The target was an ABM domain-containing protein from bacteria.

Target sequence: MILIITRMKVVSEKRRELSQAIASLSSSIKTEKGCRRCDFCQSIDDENRLFLLEEWDTQENLMAHMKSEHFRVIRGAMNLLTEPYERVFHTVFHPKGMEGI

Starting nanobody, numbered sequentially along the chain: EVQLVESGGGVVQPGGSLRLSCAASGFTFWLSQMYWYRQAAGIERELIASIQFDGYGRYVKSVKGRFTISRDNSENTMYLQMNSLRAEDTGLYYCAKDKGNRHYNGLRSASDLDYWGQGTLVTVSS

Folding the sequences together gives this model.
Amino acid sequence: MILIITRMKVVSEKRRELSQAIASLSSSIKTEKGCRRCDFCQSIDDENRLFLLEEWDTQENLMAHMKSEHFRVIRGAMNLLTEPYERVFHTVFHPKGMEGI
Amino acid sequence: EVQLVESGGGVVQPGGSLRLSCAASGFTFWLSQMYWYRQAAGIERELIASIQFDGYGRYVKSVKGRFTISRDNSENTMYLQMNSLRAEDTGLYYCAKDKGNRHYNGLRSASDLDYWGQGTLVTVSS
């Protein structure tokens, strides 16, 4: 399992445009093979602080996503509409017997 | 443990070319953003280029069009192809990464990076 956390800061004037683009793209990304989660989130205490939370089942399926048009477009949107942002990758393992908790 | 080992430095005439390598181990290389920095005598390390997991490279203005960053994720190696070398390109060249699998699309100061190689010397002189 690969967890990806993207942290974005947007200026107020660009927030609606960015949010619409990411919400549309995240809806499409959810249907890709191996995508377990693609959640677009907003901080309660700062409406301009946004997060994209992704979970991918395998490295193979994540690599296929990274070659996709969806990935190219979402990267382009973030590059144009946000201040400098970060994306962090985590390898995550489920302990045996904890599935469904 | 994280290890970064640069190689390929040397002495070259102005207008010449060199290819630097950074051999990496002790981390998941294909998930890491990697960086080239250089340090001339008497000045701070400066960012030259960076490369993201998918091969997307970025360059500072002074090297754009002359230098090409690349990576081979199957060999855990990053490269810097340096063409049309100038005297001001003389210095120690370092590969670097931060502590995590973090990709940042803004400017990175050398103080923001956690792991460094020992450097490889490039000398451009007639």
């Amino acid at each position: 399992m690969i967890l990806i956390i993207t942290r974005m800061k947007v200026v107020s004037e660009k927030r609606r445009e960015l949010s619409q683009a990411i919400a549309s793209l995240s809806s499409s990304i959810k249907t890709e093979k191996g995508c377990r989660r693609c959640d677009f989130c907003q901080s309660i205490d700062d409406e301009n602080r946004l997060f994209l939370l992704e979970e991918w089942d395998t490295q193979e399926n994540l690599m296929a996503h990274m070659k996709s048009e969806h990935f190219r477009v979402i990267r382009g949107a973030m590059n144009l509409l946000t201040e400098p942002y970060e994306r962090v990758f985590h390898t995550v393992f489920h302990p045996k017997g904890m599935e469904g908790i | 443990e994280v290890q970064l080992v640069e190689s390929g430095g040397g002495v070259v005439q102005p207008g010449g070319s060199l290819r630097l390598s950074c051999a990496a181990s002790g981390f998941t290389f294909w998930l890491s953003q990697m960086y080239w920095y250089r340090q001339a005598a008497g000045i701070e390390r400066e960012l030259i280029a960076s490369i993201q997991f998918d091969g997307y490279g970025r360059y500072v203005k002074s090297v754009k069009g002359r230098f090409t960053i690349s990576r081979d994720n199957s060999e855990n190696t990053m490269y810097l192809q340096m063409n049309s070398l100038r005297a001001e390109d003389t210095g120690l060249y370092y590969c670097a990464k931060d502590k995590g699998n973090r990709h940042y699309n803004g400017l990175r100061s050398a103080s923001d990076l956690d792991y460094w190689g020992q450097g490889t010397l490039v000398t451009v002189s007639s």

All structures and binding outcomes described here were predicted by computation, and none was measured.

## Step 1: Glutamate in CDR2

Variant Q52E had a predicted affinity similar to that of the starting design, which remained the incumbent. The binder's Q52 had only grazed target R75, whereas the glutamate formed salt bridges with target R75 and R87. Next door, binder F53 gained contact with target M63 but lost it with F71. That shift, or the cost of stripping water from the charges, may have offset the new pairing.

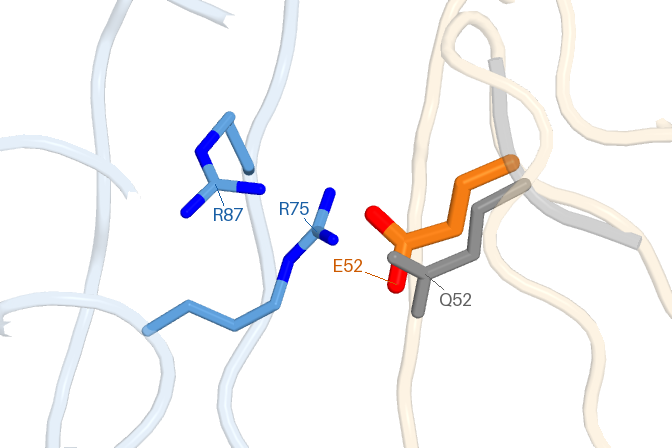
Q52E beside target R75 and R87, with the old side chain in gray, the new one in orange and target residues in blue. Only one of the repeated predictions is pictured each time, with dashes for its possible hydrogen bonds; the description keeps to bonds found in a majority of the models.

## Step 2: Smaller polar residues in CDR3

When H103N+N105S was introduced, the modelled complex was tighter, and the variant became the incumbent. Both positions kept their main-chain hydrogen bonds, 103 with target R87 and 105 with target Y85. The histidine's contact with target F89 and the asparagine's hydrogen bond to target N79 disappeared, but serine still bonded to the Y85 backbone.

Elsewhere, binder Q52 gained a hydrogen bond to target R75, and binder F53 and D54 settled against target R87 and F71, respectively, while binder Y104 left target Y85. Smaller CDR3 side chains may have let CDR2 seat better, though neither swap could be credited alone.

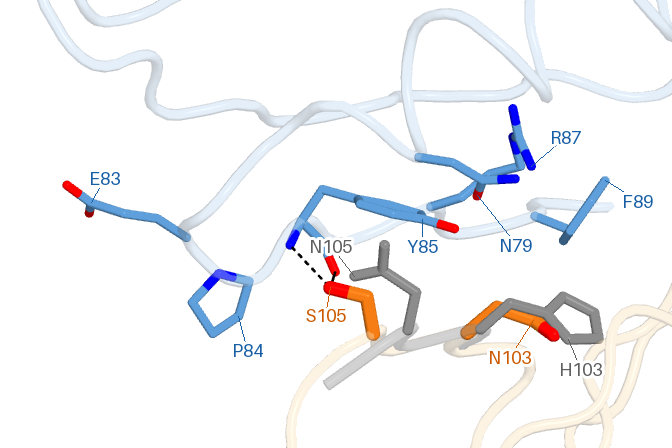
H103N+N105S among target N79, Y85, R87 and F89.

## Step 3: Added bulk in two loops

Compared with the incumbent, L31F+G106M was predicted to reduce affinity, and it was set aside. In CDR1, F31 retained leucine's contact with target F89 and also reached target I2. In CDR3, M106 lay against target P84, which glycine had hardly met. However, binder W30 lost I2 and binder Y104 lost P84, suggesting that the larger residues merely took over surface already in use.

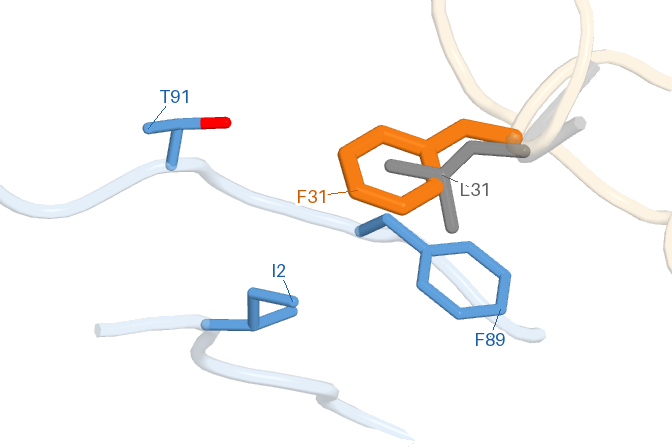
L31F near target I2, F89 and T91.

## Step 4: Glycine and glutamate in CDR3

The main point about S105G+L107E was that it weakened the predicted interaction, so the incumbent stayed. Glycine preserved the main-chain pairing with target Y85 but gave up both the serine's packing and its additional hydrogen bond to that residue's backbone. Binder position 107 had no lasting target contact as either leucine or glutamate. Loss of the serine hydroxyl, perhaps with greater loop flexibility, was the likelier cause.

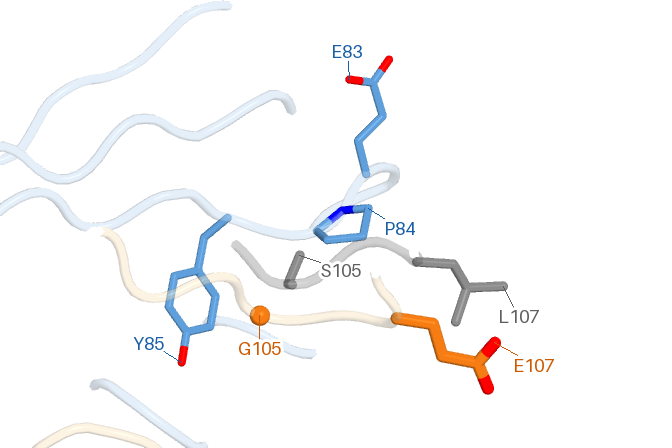
S105G+L107E, shown with target E83, P84 and Y85.

## Step 5: Tryptophan and glutamate in CDR3

Within the binding region, N101W+N103E disfavored predicted binding and was not kept. E103 added salt bridges with target R75 and R87, along with a hydrogen bond and packing at target Y85, and binder R58 bonded to target N79. Both swapped positions held their backbone bonds, but W101 no longer rested on target F89, and binder R102 lost its packing against target E86. The new polar contacts apparently could not repay those losses and the cost of confining a charge.

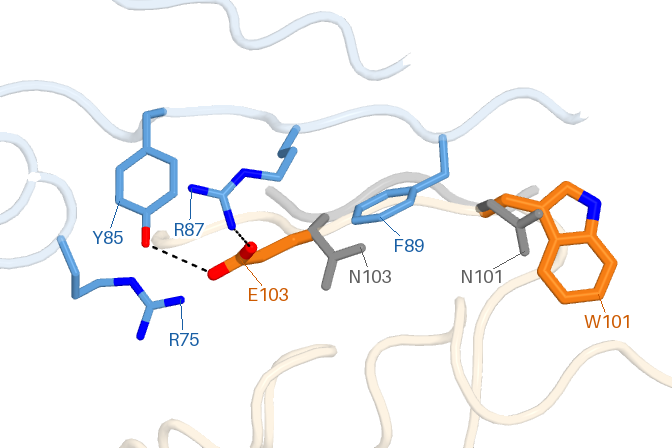
N101W+N103E beside target R75, Y85, R87 and F89.

## Step 6: Aromatic swaps in CDR1 and CDR3

Variant W30F+N103Y had lower computed affinity than the incumbent and was dropped. Binder W30 had spanned target I2, Q59, L62 and M63, with a hydrogen bond to Q59. Phenylalanine, smaller and lacking the ring NH, reached target M66 but lost I2, L62 and that bond. Y103 added contact with target Y85, while binder R102 again lost packing against target E86. Poorer coverage of the largely nonpolar patch was a plausible cause, though the tyrosine may have contributed.

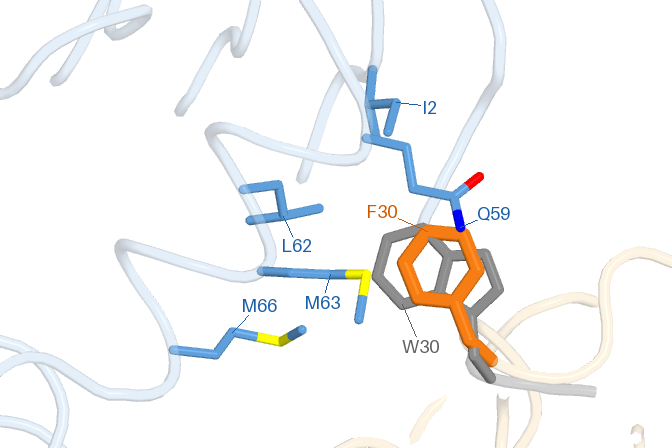
W30F against target I2, Q59, L62, M63 and M66.

## Step 7: Alanine in CDR2, glutamate in CDR3

With G57A+L107E introduced, the complex was predicted to be tighter, and both swaps passed into the new incumbent. Neither position touched the target consistently before or after, so direct contacts did not explain the gain. Alanine may have restrained CDR2, or glutamate may have suited an exposed site. Since L107E had also appeared in step 4, this result pointed further toward S105G as the liability there.

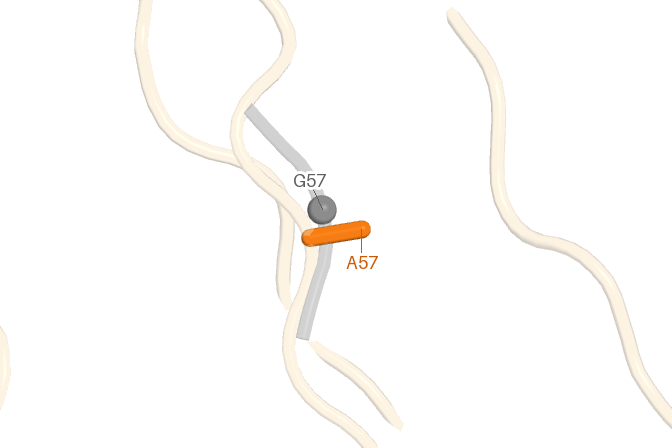
G57A, with no target residue near enough to be drawn.

## Step 8: Proline in CDR3

Relative to the incumbent, S109P was predicted to preserve affinity, and it was not adopted. Neither serine nor proline made a persistent contact with the target, and the loop seemed to tolerate the more rigid residue. Binder W30 lost its hydrogen bond to target Q59 without evident penalty, suggesting that this bond contributed little.

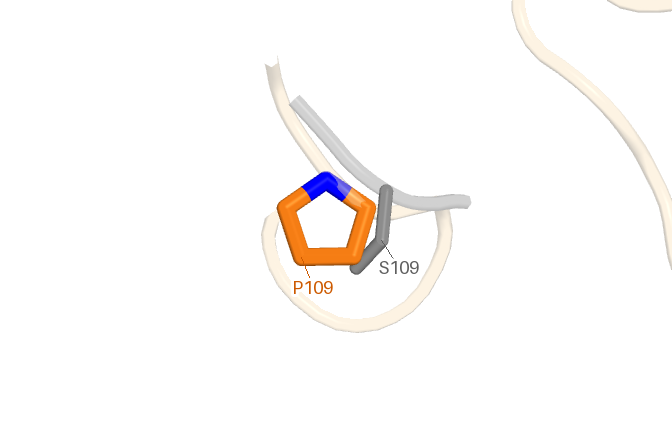
S109P, with no target residue within drawing range.

## Step 9: Methionine in CDR1, tyrosine in CDR3

What mattered about L31M+S105Y was that it greatly weakened the modelled interaction, and it was discarded. M31 kept contact with target F89 and added I2. Y105 retained main-chain pairing with target Y85 and gained a hydrogen bond to target R87, but lacked serine's extra bond to the Y85 backbone.

Two CDR2 contacts present in the incumbent also vanished: the hydrogen bond from binder Q52 to target Y85, and the packing of binder Y56 against target N79. A large ring at 105 may have crowded the interface, although its effect was not separated from that of M31.

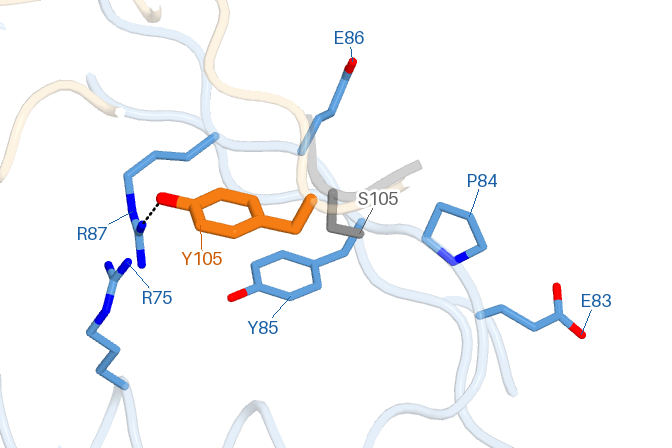
S105Y near target R75, P84, Y85 and R87.

## Step 10: A longer amide

In the binding region, N103Q alone disfavored computed binding, and asparagine was retained. Glutamine kept the backbone bond and packing with target R87 and additionally touched target F89, so no lost contact accounted for the decline. The extra methylene may have been awkward to accommodate or costly to immobilize.

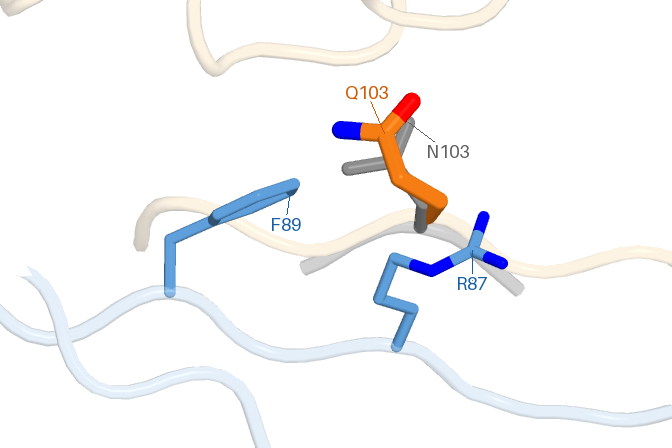
N103Q beside target R87 and F89.

## Step 11: Isoleucine in CDR2

Variant F53I showed lower predicted affinity, leaving the incumbent in place. The binder's phenyl ring had lain among target M66, F71, R87 and F89, of which isoleucine reached only M66 and F89. Binder D54 shifted from target F71 to M66, binder W30 lost target M66, and binder Q52 lost its bond to target Y85. Binder N103 did gain contact with target F89. As a single swap, this suggested that the site needed the reach and flat face of an aromatic ring.

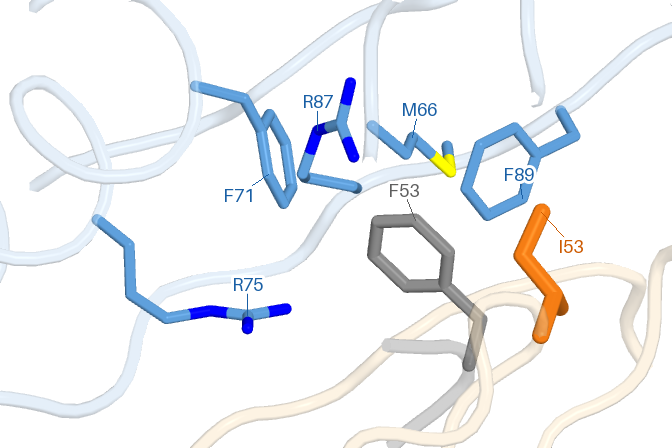
F53I among target M66, F71, R87 and F89.

## Step 12: Two new charges

When Y56R+N103D was introduced, the predicted complex was far weaker, and neither swap was kept. Binder Y56 had rested against target R75 and N79. Arginine hydrogen-bonded to N79 but placed a positive charge beside R75. D103 formed a salt bridge with target R87 in place of asparagine's packing, while binder Q52 lost its bond to target R75 and binder R102 its packing against target E86. Repulsion probably contributed, though the aspartate could also have been costly.

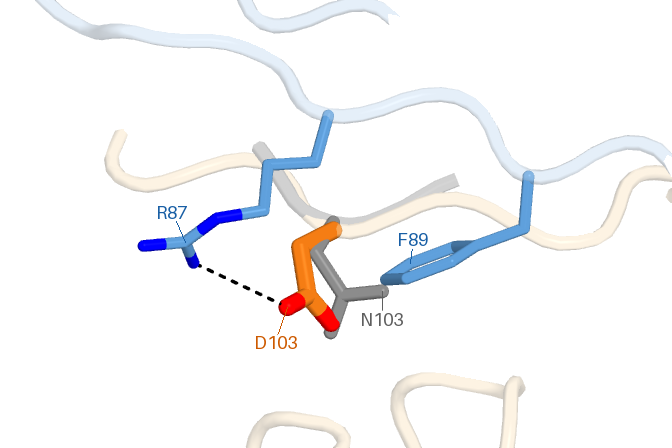
N103D next to target R87 and F89.

## Step 13: Adjacent swaps in CDR2

Compared with the incumbent, Q52M+F53I was expected to reduce affinity, and it went no further. Methionine could not replace the glutamine's hydrogen bonds to target R75 and Y85, and only brushed the latter. I53 again missed target F71 and R87, while binder W30 and Y56 lost target M66 and N79, respectively. Because F53I was unfavorable by itself, any separate penalty from methionine remained uncertain.

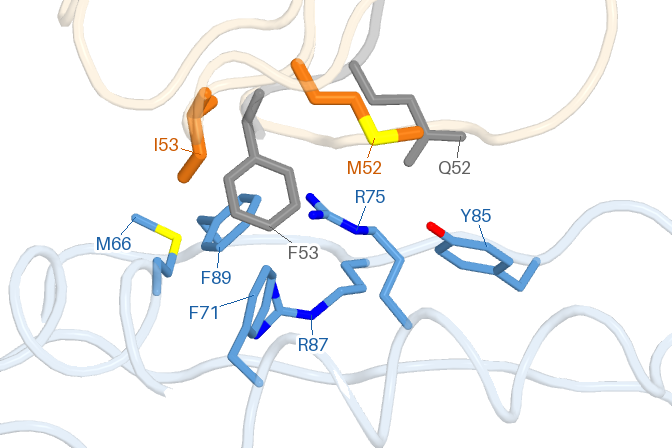
Q52M+F53I with target M66, F71, R75, Y85, R87 and F89.

## Step 14: Leucines in two loops

The essential result for F53L+N101L was a large weakening of the predicted interaction, so the incumbent stood. Like isoleucine, L53 held target M66 and F89 but lost F71 and R87. Binder W30, Q52 and Y56 also lost their respective contacts with target M66, Y85 and N79. L101 reproduced the asparagine's backbone bond and packing with target F89. The pattern again implicated the missing ring, although N101L may have deepened the loss.

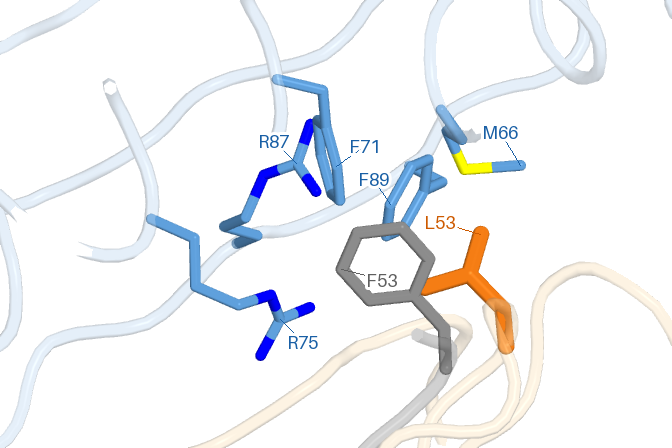
F53L among target M66, F71, R87 and F89.

## Step 15: Glutamate in CDR2 revisited

Within the incumbent's binding region, Q52E favored predicted binding and was carried forward. The hydrogen bond to target R75 became a salt bridge, while the bond to target Y85 persisted and was joined by packing. Binder R58 also bonded to target Y85, despite approaching the like charge of target R75.

The same swap had been neutral in step 1, where glutamate paired with target R75 and R87 without engaging Y85. The intervening swaps may have positioned it to add charge pairing without disturbing binder F53.

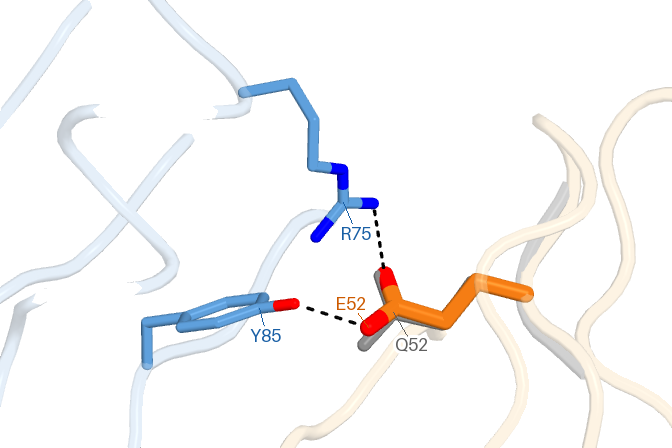
Q52E beside target R75 and Y85.

## Step 16: Nonpolar residues in CDR3

Variant N103F+S105L had far lower predicted affinity than the incumbent and was rejected. Binder N103 and S105 had paired with the backbone of target R87 and Y85. The variant could not be placed reliably on the target, so its contacts were unknown. Added bulk and the loss of the serine hydroxyl may have disrupted that close pairing.

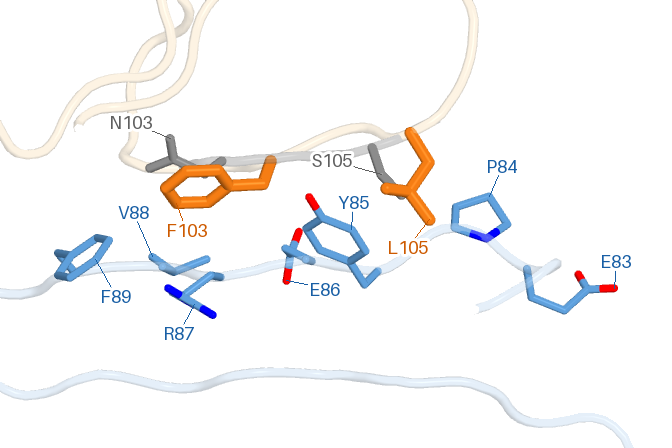
N103F+S105L laid onto the incumbent's pose, near target Y85, R87 and F89.

## What the target wanted

The best design was the incumbent from step 15, carrying Q52E+G57A+H103N+N105S+L107E. It was predicted to bind far better than the start, with a confidently modelled interface.

Final sequence: EVQLVESGGGVVQPGGSLRLSCAASGFTFWLSQMYWYRQAAGIERELIASIEFDGYARYVKSVKGRFTISRDNSENTMYLQMNSLRAEDTGLYYCAKDKGNRNYSGERSASDLDYWGQGTLVTVSS

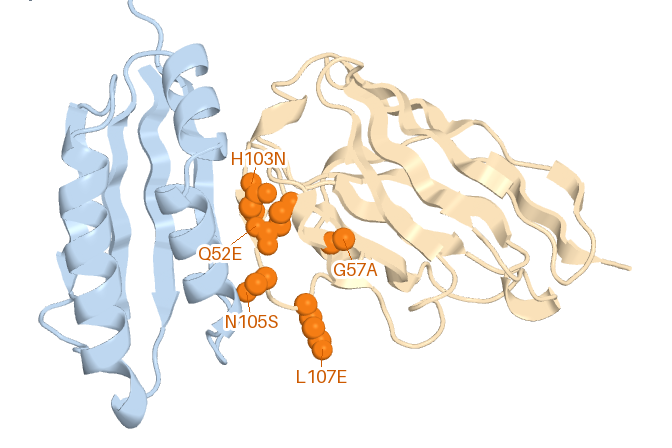
The final complex, with the target in pale blue, the binder in pale orange and side chains that differ from the start as orange spheres.

The predictions favored aromatic coverage of the target's nonpolar surface: binder W30 across target I2, Q59, L62, M63 and M66, and binder F53 among target M66, F71, R87 and F89, with binder L31 also touching F89. Around target R75, they favored acidic binder residues at 52 and 54 and a neutral tyrosine at 56, although the benefit of E52 depended on the surrounding sequence.

In CDR3, they favored backbone pairing of binder N101, N103 and S105 with target F89, R87 and Y85, supported by compact polar side chains. Between these, binder R102 formed a salt bridge with target E86, and binder Y104 covered target P84 and E86.

The predictions disfavored aliphatic replacements for F53 and a longer amide at 103. On the less certain evidence of paired swaps, they also argued against a smaller ring at 30, a positive charge at 56, larger or acidic residues along the CDR3 pairing, and glycine at 105. Extra contacts were no guarantee of better predicted binding, especially when neighboring residues lost theirs.